User: What is the starting design, and how does it sit on its target, an ankyrin repeat domain-containing protein from Bacteroidota?

Target: MKRSQFIKGLGLGASALVVAPNTILGQEDKPAPYQKDIVQQFVGAGHRDLDKVKELLAEFPNLIYSSHDWGNGDFETAIGAGGHVGFKEMVNFLIDAGARPTLHALTMLGKTDLVKPVLEAYPQMLNTLGPHGFTFLHHAQRGKEDAAELLAYFESKGMKEIKIALK

Starting minibinder: RKRRKTDFKLNPKLSPAEVYDEMMEFMNELAKEFKQEAKELLESEDFSEEERKEIEAEYSREIDELDFQYLKQFDPFQAAK

This is the structural model for those sequences.
């Protein structure tokens, strides 16, 4: 593929080159929001690309707290992405880097002593959904051997669905 | 413009968990192909730093779009019938 043909073939992807005009000088105290494309790249990388996650955090450290809306309120964090794909190294890295763990990601890691007490105290939370509508049962399945105890727990509660469509 | 193998076909005998496993394996292989293609392109010429960032961002967006399409469209009961 020739360089010029590839760049023209990707012409719709010029968002990284867009520079918003700077119309306020000298006195502004309100920092700009992170660009949505950068947040999306960070969250998307949470599914499989630990090197990209590290690269983006080095440049934009507060991405560790970010969430991306894939559409119609399907919000995902990078740690949530690692959670539903079963990417244990990603989830552990993000926790160590300061990301907020979710009950679903902790379920995938097999953290029974952190997850079960919360679900016993608030049983209605058994029905809460992770990214894309993935359930606690799904996350326990992604944890494999590490989450075997939580898998049995969710099965004992009668859970059978791995995904429920978000609305 | 060349169309990749982006079609994932459901095996109707698989459980929902097994369908998820096969879907993710398919998507992981596609992502590896995209990253290798980006690497080969970036090695084929002396791109500017701006051009390099744009190329990498575009391949990342393509991977993210495929992930979203399959994750959003995943139906655990389609494999059963």

Advisor: All structures and outcomes here are computed, with binding judged from modelled interfaces rather than measured. The binder lays two helices across the target. In the first, Y20 hydrogen-bonds to target H84 and rests against F134, H138 and R142, while binder D21 forms salt bridges with R142 and K144. In the second, binder D67 pairs with target R48, D64 and F68 lie against target W70, and L71 and F74 meet target F134.

User: What happens with A57H, E58N and Y59W?

Advisor: Predicted affinity is lower. In the second helix, H57 makes fuller contact with target Q41 than alanine does, but N58 and W59 loosen their hold on target L10 and F6, respectively. Those losses may outweigh the gain, so the start remains the working design.

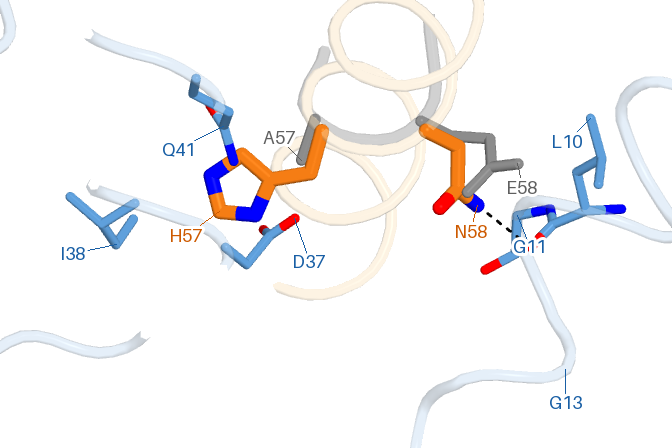
A57H and E58N near target L10, D37 and Q41, with old side chains gray, new ones orange and target residues blue. Here and below, any dashes link polar atoms that lie close in one sampled model; only those that persist from model to model count as bonds in the text.

User: And E58Y with L71T?

Advisor: The prediction is about level, so neither is kept. The aromatic Y58 reaches target F6 as well as L10. The shorter T71 gives up leucine's contacts with target H84 and H132 and only grazes F134 and K163. A gain at one site may offset a loss at the other.

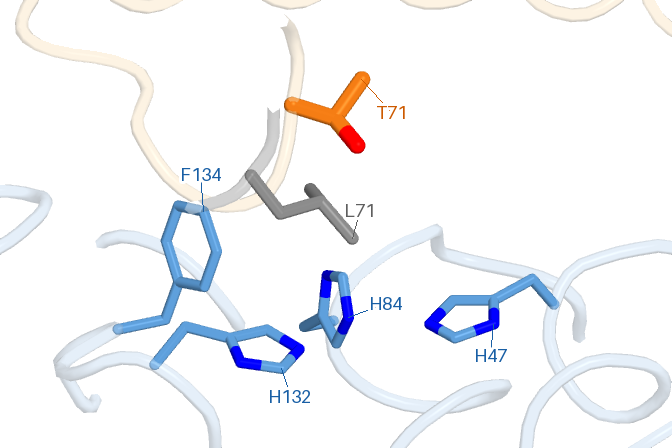
L71T beside target H47, H84, H132 and F134.

User: How do Y20L, D21S and E50K fare?

Advisor: This candidate is predicted to bind far worse. L20 still meets target F134 and H138 but cannot supply tyrosine's hydrogen bonds to H84. S21 loses the salt bridges to target R142 and K144, and position 50 has no lasting contact either way. The lost polar bonds are the likely cause, though their separate effects are unknown.

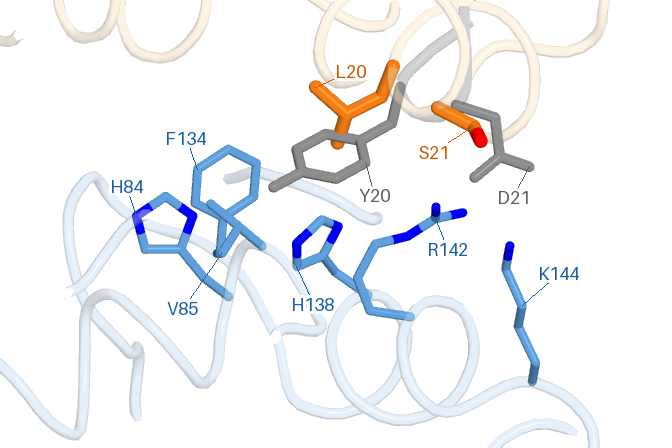
Y20L and D21S with target H84, F134, H138, R142 and K144.

User: What about A17K and E58Q?

Advisor: They come out behind in the prediction. Q58 preserves the contact with target L10. In the first helix, K17 leans on target Q141, which alanine only brushes, but brings positive charge near R142. Binder D21 also loses its bridge to target K144. Lysine plausibly suits this basic patch poorly.

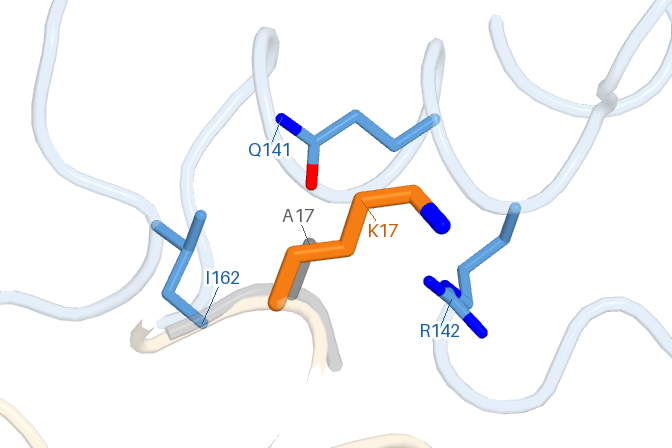
A17K near target Q141, R142 and I162.

User: What do A17E, N28Y and F74Y do?

Advisor: The modelled interaction gets weaker. E17 gains contact with target Q141, but Y28 loses asparagine's hydrogen bond to target R48. Y74 gives up phenylalanine's contacts with target F134 and I162 and its backbone bond to K163, perhaps because a hydroxyl fits poorly there. No single substitution can be blamed.

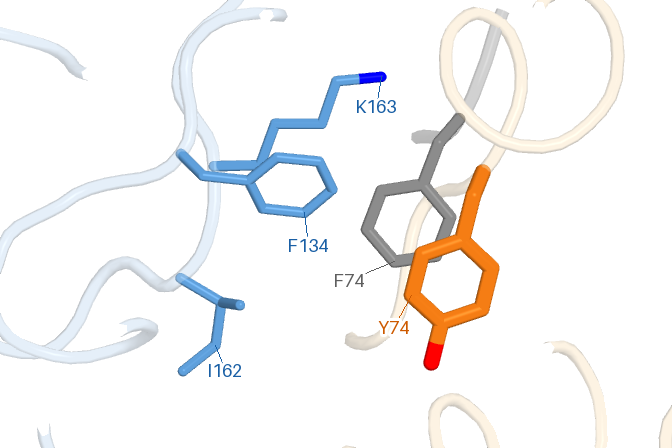
F74Y beside target F134, I162 and K163.

User: How about E37D with D64N?

Advisor: Predicted affinity is higher, and this becomes the working design. Binder position 37 has no stable target contact before or after. N64 stays against target W70, adds contact with G44 and hydrogen-bonds to Q40. Its neutral amide can donate hydrogen bonds, unlike a carboxylate, making it the likelier contributor, although it is not tested alone.

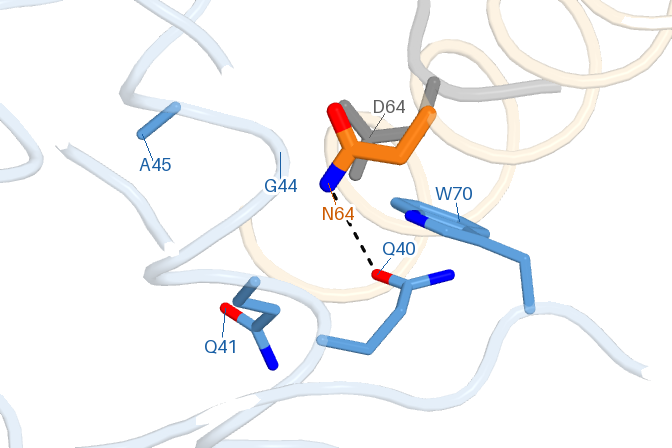
D64N among target Q40, Q41, G44 and W70.

User: What follows from A17W and F68H?

Advisor: The calculation strongly disfavors them. W17 lies against target Q141, while binder P16 loses target I162. H68 keeps target W70 and hydrogen-bonds to D74, but loses the H132 contact that F68 makes in the working design. Bulk at 17 or polarity at 68 could be responsible.

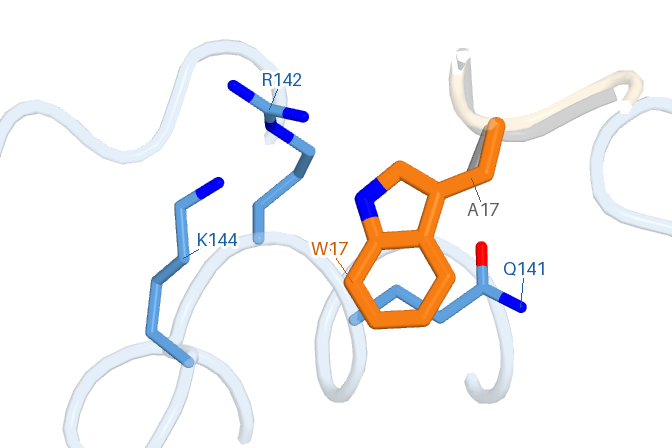
A17W beside target Q141, R142 and K144.

User: And A17L with E33S?

Advisor: This pair comes out far behind in the prediction. Like alanine, L17 only skims target Q141 and R142, and neither residue at binder position 33 engages the target. The contacts do not explain the drop.

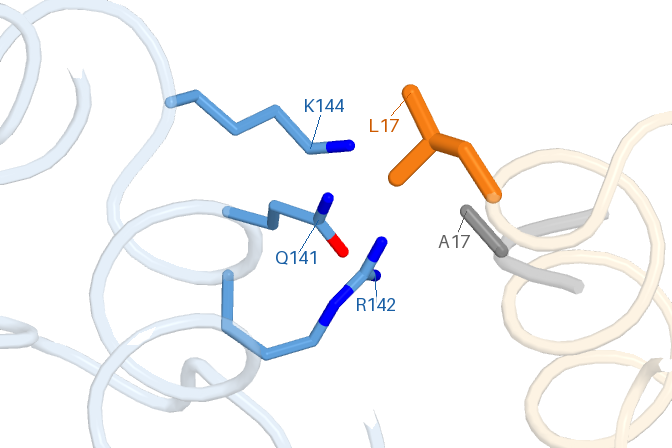
A17L near target Q141, R142 and K144.

User: What is the result of D21K and K72H?

Advisor: The candidate is predicted to bind worse. K21 replaces the salt bridge to target R142 with a glancing contact between like charges. H72 keeps the backbone bond to target K163, meets W70 and hydrogen-bonds to H132. However, binder F68 loses target W70, and L71 loses H132 and its backbone bond to K163, so histidine's gains may come at its neighbors' expense.

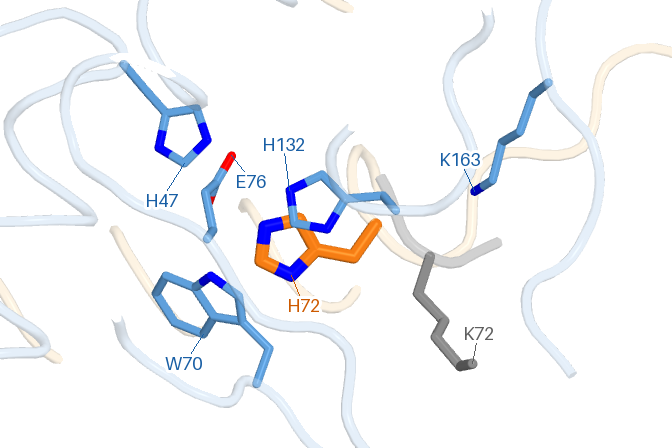
K72H with target W70, H132 and K163.

User: What about D21G, D37V and R61D?

Advisor: They are heavily disfavored by the calculation, which finds no reliable binding arrangement, so new contacts cannot be described. In the working design, binder D21 pairs with target R142 and binder R61 with target D37, while the binder's own D37 has no stable partner. Removing one acid and reversing R61's charge plausibly breaks both bridges.

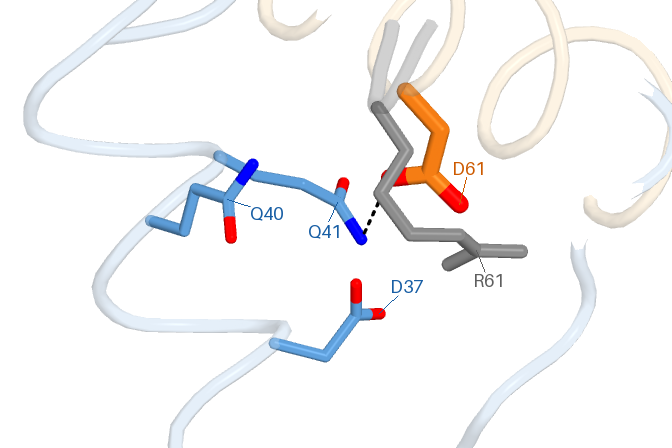
R61D near target D37, Q40 and Q41.

User: How do P16D, N28Y and D37W turn out?

Advisor: Predicted affinity is much lower. D16 still contacts target I162, but sets a charge against a hydrophobic side chain. Y28 again loses the hydrogen bond to target R48, and binder position 37 remains unengaged. The first two are plausible causes, though the contacts hardly account for so large a fall.

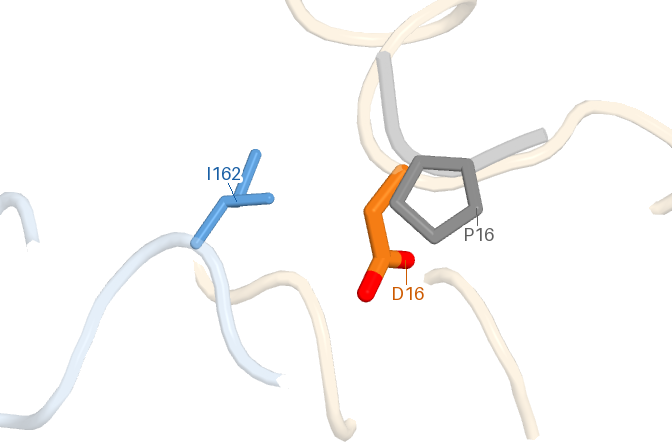
P16D next to target I162.

User: What happens with K9E and F68M?

Advisor: The modelled interaction gets stronger, and both enter the working design. Binder position 9, in a loop, has no lasting target contact either way. M68 meets target W70 and H132 just as phenylalanine does, and binder K72 gains a hydrogen bond to W70's backbone. Flexible methionine may let this region settle better, but its effect is not separated from K9E's.

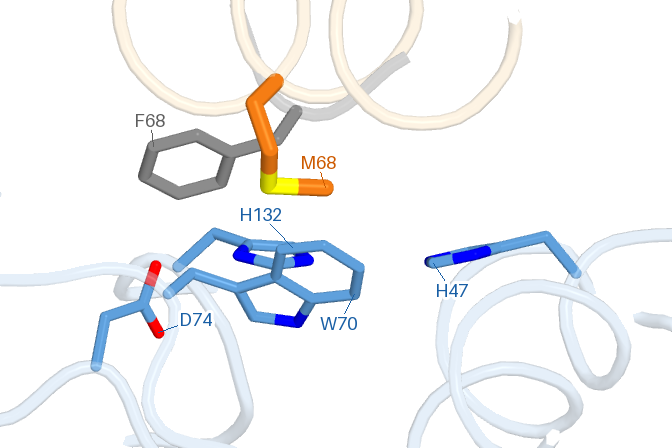
F68M among target W70, D74 and H132.

User: And E50H with K72M?

Advisor: The candidate is predicted to bind much worse, and its pose shifts. Binder position 50 still has no stable partner. M72 contacts target W70 and H132 and keeps the backbone bond to K163, but loses lysine's salt bridge to D74 and hydrogen bonds to the W70 and G71 backbone. Binder F74 also leaves target F134. Lysine's charged tip probably helps position this end of the helix.

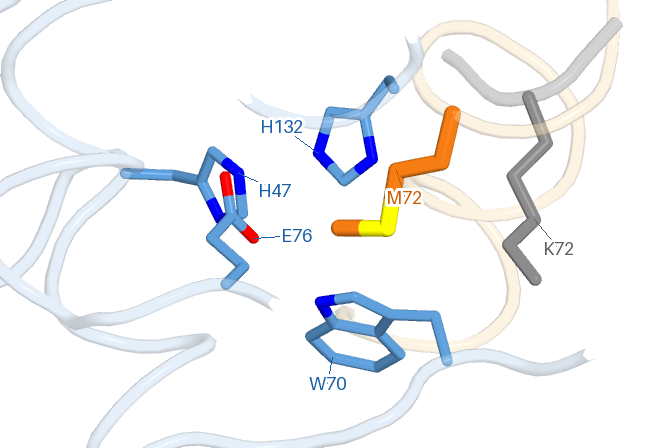
K72M near target W70 and H132, with the old binder laid onto the new pose.

User: What do D21T and D67S do?

Advisor: They come out behind in the prediction. T21 trades salt bridges with target R142 and K144 for a hydrogen bond to R142, and S67 likewise trades its bridge to target R48 for a hydrogen bond. Farther off, binder K53 and E56 lose bridges to target E59 and K52. Small hydroxyl side chains seem insufficient replacements, at least together.

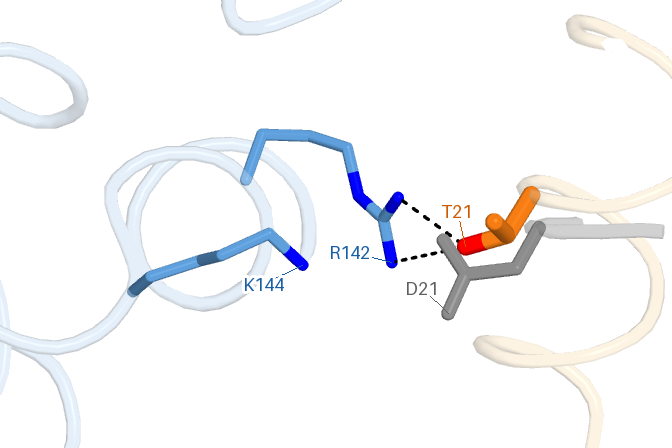
D21T beside target R142 and K144.

User: How do A17E, D67H and F74L fare?

Advisor: The calculation favors them, and all three join the working design. E17 rests on target Q141, near the positive R142. H67 gives up the salt bridge but hydrogen-bonds to target H47 and R48 and lies against H47. L74 keeps target F134 and K163, while losing I162 and the backbone bond to K163.

Nearby, binder D75 gains a bridge to target K163 and contact with A165, and Q78 reaches E161. These gains apparently outweigh the losses, which include binder M24's contact with target V85 and L71's with H84 and K163. A17E also appears in an earlier disfavored candidate, so credit belongs to the combination.

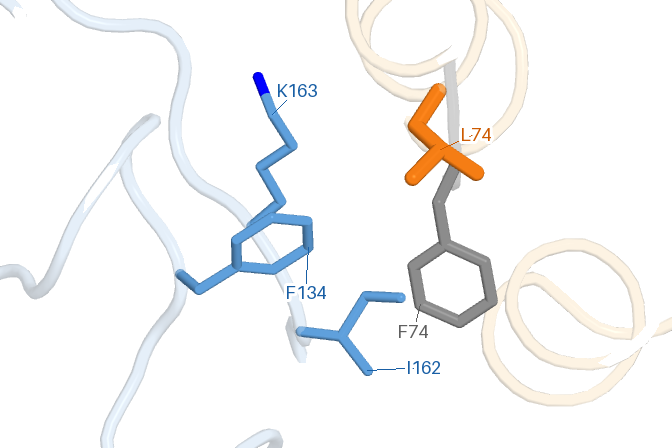
F74L with target F134, I162 and K163.

User: What about H67T and L71Q?

Advisor: Predicted affinity is far lower, and no dependable pose emerges. The substitutions remove the histidine that bonds to target H47 and R48 and the leucine that lies against H132 and F134. Since the earlier L71T candidate holds level, the trouble may be losing H67, introducing glutamine, or both.

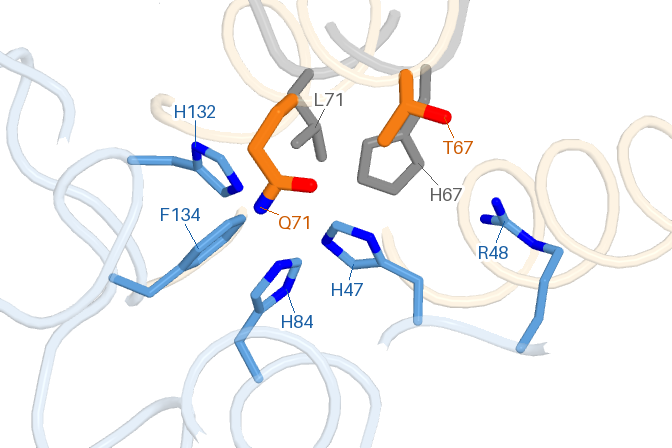
H67T and L71Q near target H47, R48, H132 and F134, with the variant laid onto the earlier design's pose.

User: Which design is best overall?

Advisor: The one carrying K9E, A17E, E37D, D64N, D67H, F68M and F74L. It is predicted to bind far better than the start, with a confidently modelled interface.

Final sequence: RKRRKTDFELNPKLSPEEVYDEMMEFMNELAKEFKQDAKELLESEDFSEEERKEIEAEYSREINELHMQYLKQLDPFQAAK

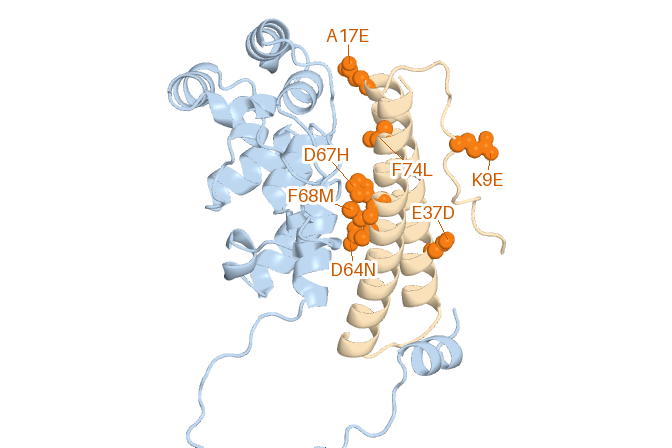
The final complex, with the target pale blue, the binder pale orange and side chains that differ from the start as orange spheres.

User: What does this target want from a binder?

Advisor: On the first helix, the predictions favor tyrosine at 20 to bond with target H84 and cover F134 and H138, aspartate at 21 facing R142, and asparagine at 28 for R48. Proline at 16 lies against target I162, and glutamate is accommodated at 17, beside Q141.

On the second helix, they favor arginine at 61 opposite target D37, asparagine at 64 by W70, and histidine at 67 for H47 and R48. Flexible or branched hydrophobic side chains at 68, 71 and 74 cover target W70, H132 and F134. Lysine is preferred at 72, with aspartate at 75 facing target K163.

The predictions discourage lysine or large hydrophobic residues at 17, tyrosine at 28 or 74, losing the charges at 21, 61 or 72, and replacing H67 and L71 together. Because every candidate combines substitutions, these preferences are inferred, and they describe combinations more reliably than single residues.